Researcher: A helix-borne tryptophan sits among acidic residues at this site on the target, a bacterial DUF2695 domain-containing protein. The binder is a nanobody, numbered sequentially.

Target: MDEKQRKKELKKQLQLEQQRKFEESLPMSREQFIHLFDELDGCLEEQGCNHTNTLTVRILDDMKVTNKEEVIEWLREHGGYCDCEVLWNVEECFE

Starting binder: DVQLVESGGGLVQAGGSLRLSCAASGFTFSETVMYWGRQAPGKGREWVSGIWPKGGHTAYASSVKGRFTISRDNAKNTLYLQMNNLKPEDTALYYCARQITYEVGRYSRRRKHWGQGTQVTVSS

Predicted starting complex, target first:
Amino acid sequence: MDEKQRKKELKKQLQLEQQRKFEESLPMSREQFIHLFDELDGCLEEQGCNHTNTLTVRILDDMKVTNKEEVIEWLREHGGYCDCEVLWNVEECFE
Amino acid sequence: DVQLVESGGGLVQAGGSLRLSCAASGFTFSETVMYWGRQAPGKGREWVSGIWPKGGHTAYASSVKGRFTISRDNAKNTLYLQMNNLKPEDTALYYCARQITYEVGRYSRRRKHWGQGTQVTVSS
């Protein structure tokens, strides 16, 4: 196996491991995250972002998420410190 | 035939300013959410700013709030990023993007379609 092919295979293995860890880290279901992103999109289009996570907290409450603080911390770990970052930084992780 | 062509990058001293432009074609610009993103050497691409087509609302990553301003001119199909008080950590390849929205069941999914980028280098 030449060096170029070895680097390509190593990169693939690292990507698969990162994807697995991401899935295992999720504090709620993918459907719940998709719902959150959809609600944020509508709210932010109407109101804009005040650079807080107020809309995210409200939406999680409306969804009756019981581990809200764990979800909020997970969002921050993935670049979602405010409502607009949750929508436009964190949703990208779910591709 | 969708095209996103960024321009206005260059070399600038720390504390300086640059204005980036993105010429768009092949889609209905005035109805599309638009973004700026950036990628520093050895790092992943990160979202920088976004602008909604209606209402005039804008949003910014925490690292650029207060320094960068996104705007659009729907008559010219052009997106702008005014970058003030630039820092060496702002050095990156800057991309514009359009939102692509599609339906999955009863929900929407949002994806970004990126341009080729324009280089911004901020020297200390």

Modeller: All structures and outcomes here come from computed interfaces, not measurements.

Researcher: The first step changes binder tryptophan 52 to histidine and lysine 54 to asparagine, in CDR2. The tryptophan lies against target Leu44, Glu45 and Trp88, the lysine against Glu45. What happens?

Modeller: Computed binding holds level, so the start remains the running best. His52 only grazes those partners and Asn54 has none, but binder His57 trades target Gln47 for Cys49, perhaps compensating.

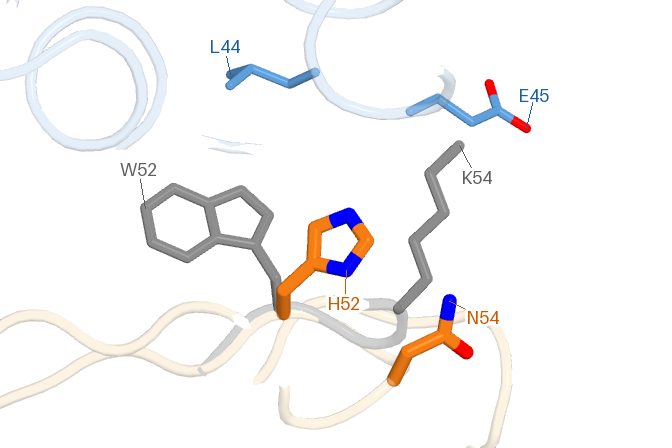
Tryptophan 52 to histidine and lysine 54 to asparagine near target Leu44 and Glu45 (blue), old side chains gray and new orange, with the old binder overlaid on the new pose. These views use one predicted model apiece and draw its polar contacts as dashes; the description keeps to bonds found in a majority of the models.

Researcher: And valine 33 to threonine with arginine 109 to leucine? The CDR1 valine touches target Trp88; the CDR3 arginine touches target Ile34 and hydrogen-bonds to Phe94's backbone.

Modeller: The pair is predicted to be tolerated, without gain, and is dropped. Thr33 skims Trp88 and Leu109 keeps only Ile34. A new hydrogen bond from binder Trp52 to target Asp41 may offset the losses.

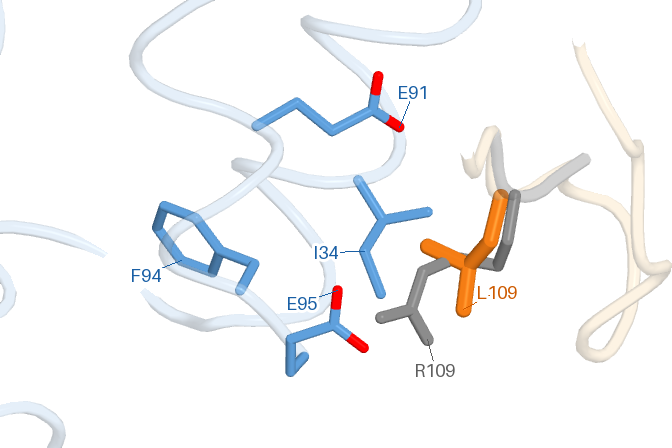
Arginine 109 to leucine, near target Ile34 and Phe94.

Researcher: What about tyrosine 107 to phenylalanine with arginine 109 to glutamate? This CDR3 tyrosine rests on target Ile34, His35 and Asp38.

Modeller: Computed binding goes down sharply, with no reliable pose. Glutamate may be repelled by target Glu91 and Glu95, though either swap could be responsible.

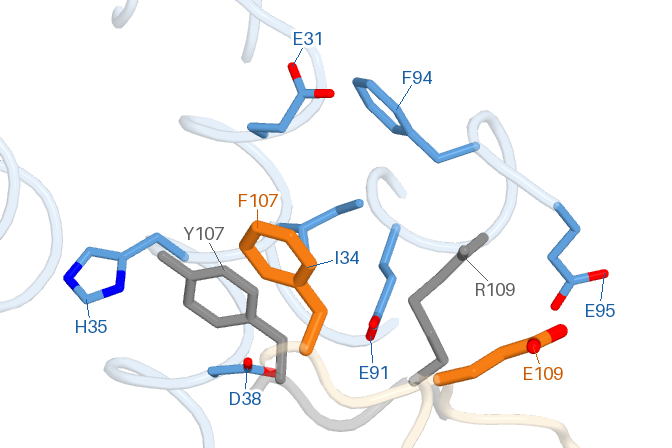
Tyrosine 107 to phenylalanine and arginine 109 to glutamate, near target Ile34, His35 and Glu95.

Researcher: Next is tryptophan 52 to phenylalanine with glutamine 99 to tyrosine, in CDR3. Both old residues reach target Trp88, the glutamine only just.

Modeller: This is predicted to diminish binding. Phe52 keeps all three partners. Tyr99 settles against Trp88 while binder Tyr35 loses it, suggesting that the rings compete.

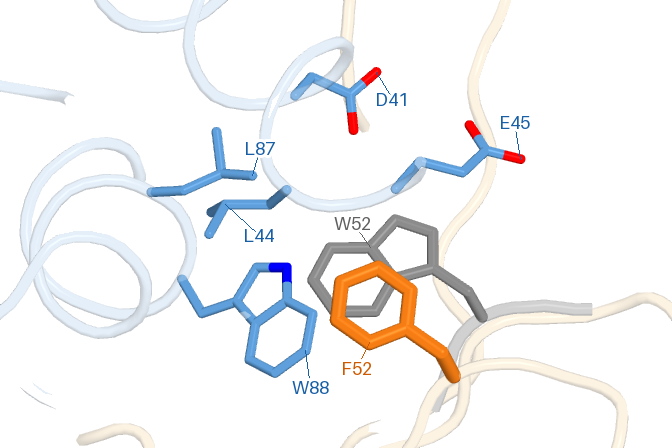
Tryptophan 52 to phenylalanine, near target Leu44, Glu45 and Trp88.

Researcher: CDR2's glycine 50 brushes target Trp88. How does glycine 50 to tyrosine fare?

Modeller: It is predicted to be severely damaging, and no dependable pose emerges. There is probably too little room for a ring.

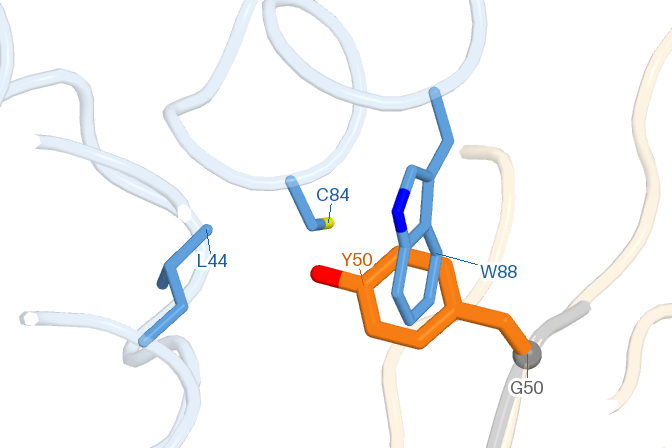
Glycine 50 to tyrosine, overlaid on the earlier pose beside target Leu44, Cys84 and Trp88.

Researcher: And alanine 59 to leucine with tyrosine 107 to phenylalanine? The CDR2 alanine touches target Cys84, the tyrosine the helix around target His35.

Modeller: Computed binding goes down, and the pose is uncertain. Leucine may crowd Cys84, or the tyrosine's hydroxyl may matter, since both steps removing it lose ground.

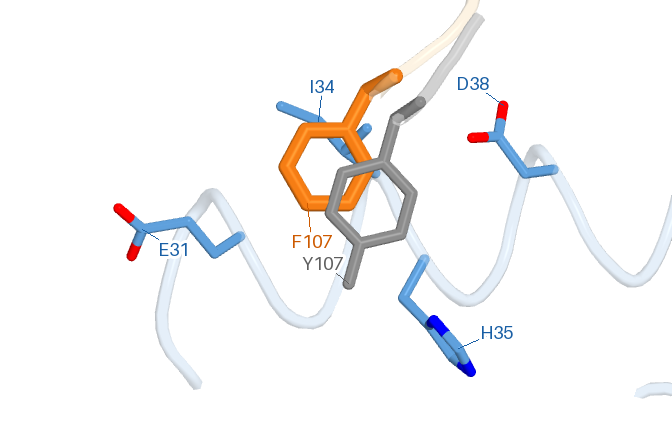
Tyrosine 107 to phenylalanine, near target Ile34, His35 and Asp38.

Researcher: What of tryptophan 52 to glycine with arginine 111 to tyrosine? The tryptophan has its three partners, while the CDR3 arginine grazes target Glu95.

Modeller: They are predicted to destabilize the complex greatly. No trustworthy pose shows why, but glycine plausibly leaves target Leu44 and Trp88 uncovered.

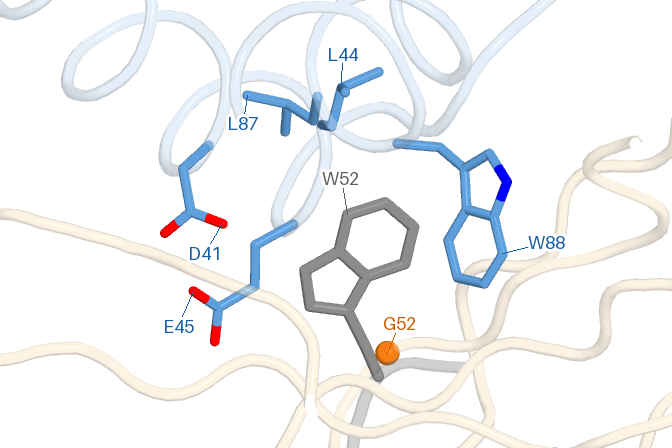
Tryptophan 52 to glycine, near target Leu44 and Trp88.

Researcher: In CDR3, serine 108 hydrogen-bonds through its backbone to target Asp38. What does serine 108 to tyrosine do?

Modeller: Computed binding is about unchanged, so the start still stands. The bond survives, presumably because it needs no particular side chain.

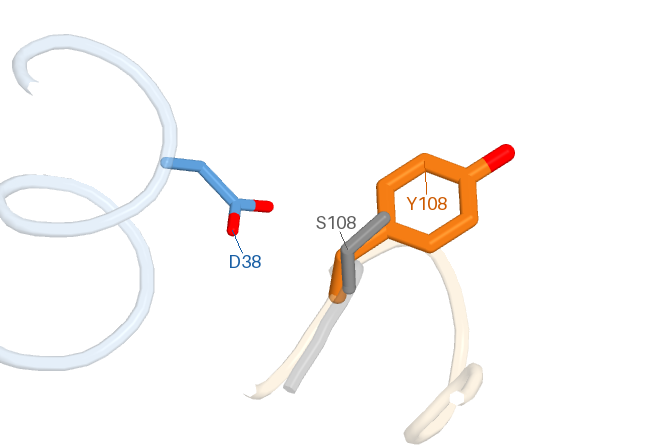
Serine 108 to tyrosine, beside target Asp38.

Researcher: And tryptophan 52 to phenylalanine alone, where the ring meets target Leu44, Glu45 and Trp88?

Modeller: It is predicted to be advantageous and becomes the running best. The partners are identical, so contacts don't explain the gain. It does implicate Tyr99 in the earlier paired loss.

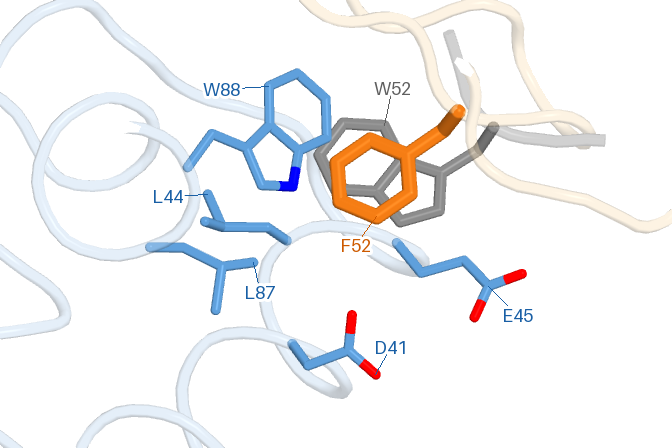
Tryptophan 52 to phenylalanine, among target Leu44, Glu45 and Trp88.

Researcher: Next come valine 33 to threonine and arginine 109 to glutamine. The valine touches target Trp88; the arginine bonds to target Phe94's backbone and now lies near target Arg30.

Modeller: Computed binding goes up, and both swaps carry forward. Thr33 keeps Trp88, and Gln109 rests on target Ile34. Relief of repulsion from Arg30 may help, but neither swap is tested alone.

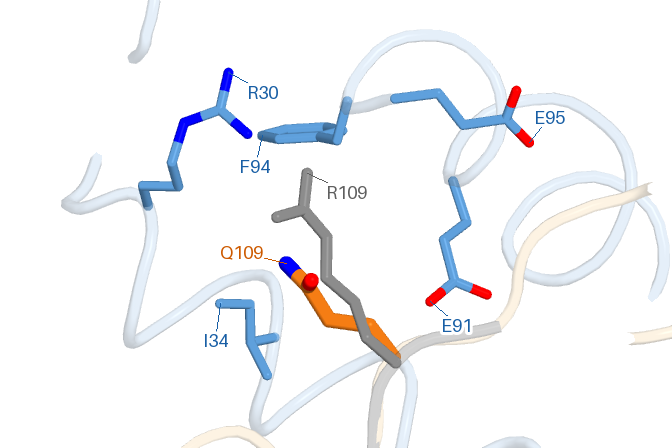
Arginine 109 to glutamine, near target Arg30, Ile34 and Phe94.

Researcher: Binder lysine 54 now lacks a steady partner. How about lysine 54 to arginine?

Modeller: It is predicted to be tolerated but no better, so lysine stays. Arg54 forms a salt bridge with target Glu45, perhaps too exposed to water to add much.

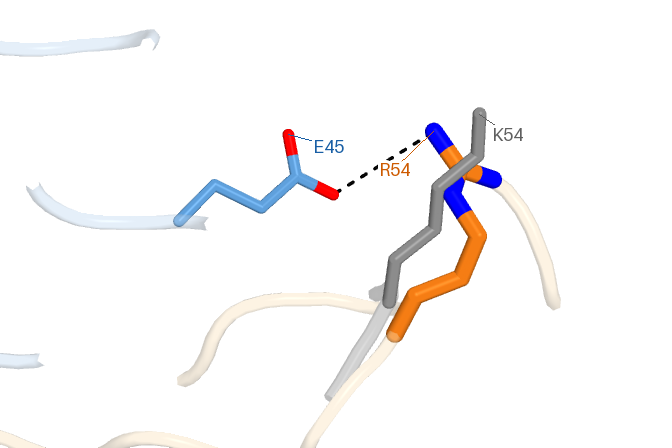
Lysine 54 to arginine, beside target Glu45.

Researcher: And phenylalanine 52 to leucine with serine 108 to threonine? The ring covers target Leu44, Glu45 and Trp88; the serine's backbone holds target Asp38.

Modeller: Computed binding goes down steeply. Leu52 retains only Trp88, and Thr108 loses the hydrogen bond. Loosening two loops at once may explain the size of the drop.

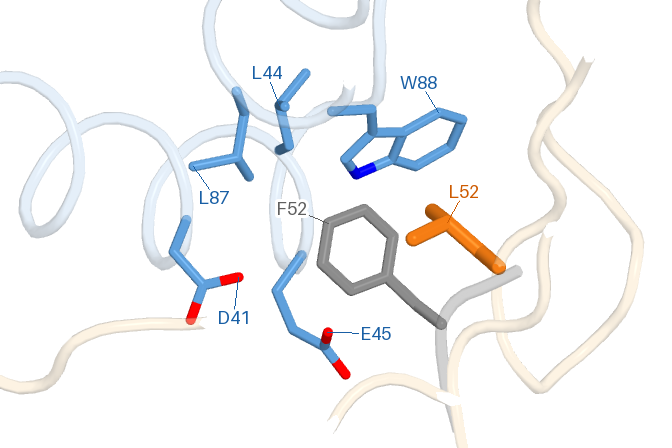
Phenylalanine 52 to leucine, near target Leu44, Glu45 and Trp88.

Researcher: What about tyrosine 35 to phenylalanine with arginine 110 to methionine? The CDR1 tyrosine touches target Trp88. The CDR3 arginine lies along target Phe37, Asp41 and Leu87, with salt bridges to Asp38 and Glu91.

Modeller: The step is predicted to be damaging. Phe35 keeps Trp88, and Met110 keeps much of the packing but neither bridge, making the lost charge the likelier cause.

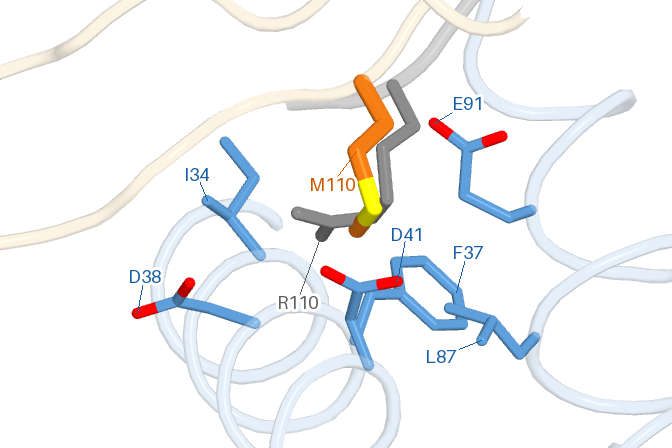
Arginine 110 to methionine, among target Phe37, Asp38 and Glu91.

Researcher: Then glycine 50 to tryptophan with glutamine 99 to histidine? The old residues lightly touch target Trp88 and Asp41, respectively.

Modeller: Together they are predicted to destabilize the complex. His99 still skims Asp41. Trp50 reaches target Cys84, but binder Ala59 loses that contact, and binder Thr33 and Phe52 lose Trp88. Its bulk seems to displace its neighbours.

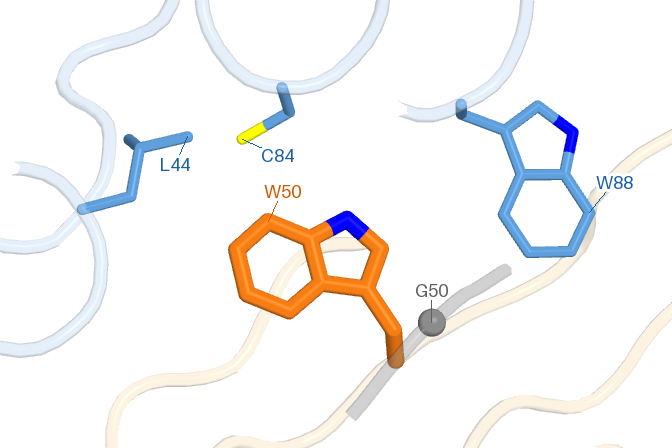
Glycine 50 to tryptophan, near target Cys84 and Trp88.

Researcher: And glycine 55 to lysine with serine 108 to asparagine? The CDR2 glycine has no lasting contact; the serine has its backbone bond to target Asp38.

Modeller: These are predicted to boost binding, and both join the running best. Asn108 keeps the bond, Lys55 forms a salt bridge with target Glu46, and binder Pro53 and Lys54 engage target Glu45. Binder Arg110 also regains a bridge to target Asp41. Better charge pairing is a plausible reason, though the credit belongs to the pair.

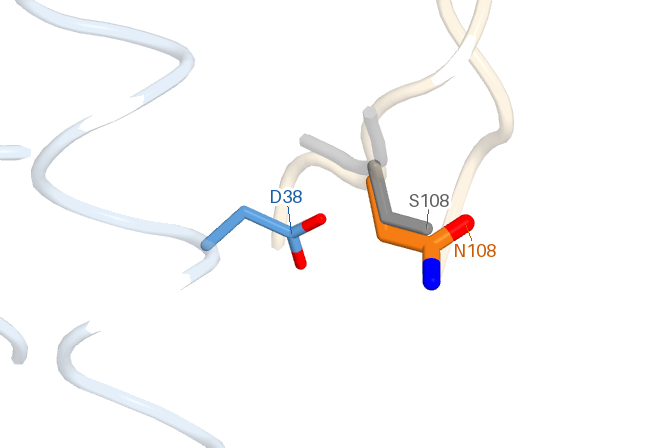
Serine 108 to asparagine, beside target Asp38.

Researcher: What does phenylalanine 52 to leucine do alone, with the ring still on target Leu44, Glu45 and Trp88?

Modeller: Computed binding goes down. Leucine reaches the same three residues, so the contacts leave this unexplained; a flat ring may simply fit them more closely.

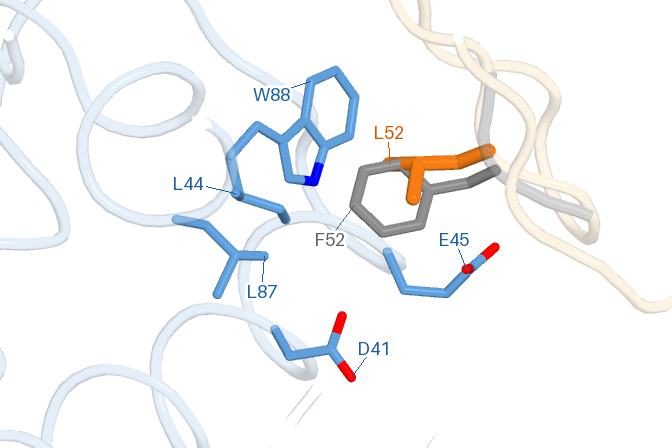
Phenylalanine 52 to leucine, among target Leu44, Glu45 and Trp88.

Researcher: And lysine 112 to aspartate? This CDR3 lysine hydrogen-bonds to target Trp88's backbone and forms a salt bridge with target Glu92.

Modeller: The swap is predicted to diminish binding drastically. Asp112 finds no stable partner and the binder sits differently, probably because repulsion replaces the attraction to Glu92.

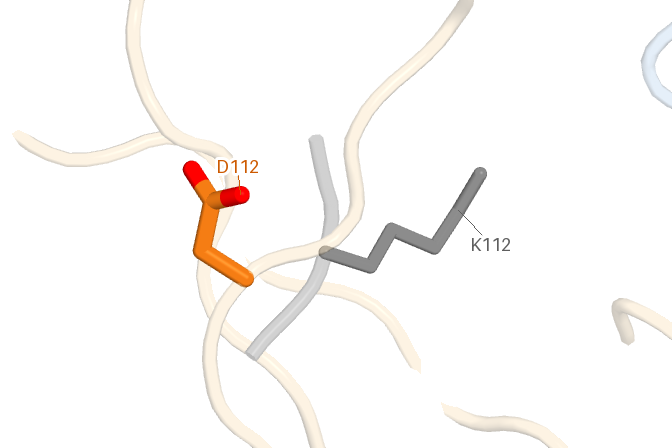
Lysine 112 to aspartate, with the old binder overlaid on the new pose.

Researcher: Which design is best overall?

Modeller: The one carrying Thr33, Phe52, Lys55, Asn108 and Gln109. Its predicted binding is far better than the start's, and its interface is modelled with confidence.

Final binder: DVQLVESGGGLVQAGGSLRLSCAASGFTFSETTMYWGRQAPGKGREWVSGIFPKKGHTAYASSVKGRFTISRDNAKNTLYLQMNNLKPEDTALYYCARQITYEVGRYNQRRKHWGQGTQVTVSS

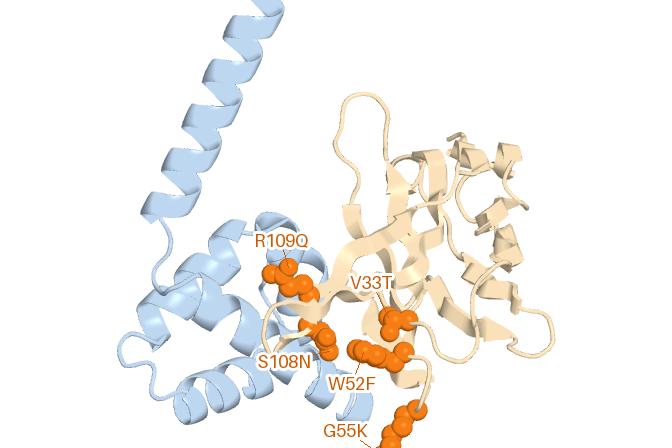
The final complex, target pale blue and binder pale orange, with side chains that differ from the start as orange spheres.

Researcher: So what does this target want from a binder?

Modeller: The predictions favor aromatic packing around target Trp88, supplied by binder Tyr35, Trp47 and Phe52. At position 52, phenylalanine beats both tryptophan and leucine. They also favor well-placed positive charges: binder Arg110 against target Asp38, Asp41 and Glu91, Lys112 against target Glu92, and Lys55 against target Glu46. Not every salt bridge pays, as binder Arg54 shows. Along the target helix bearing Ile34 and Asp38, the favored binder keeps Tyr107, a backbone hydrogen bond from 108 and a neutral glutamine at 109.

In the binder, the predictions argue against bulk at 50, tyrosine at 99 and an acid at 112. On the weaker evidence of paired swaps, they also disfavor glycine at 52, leucine at 59, phenylalanine at 107, threonine at 108, glutamate at 109 and losing the charge at 110.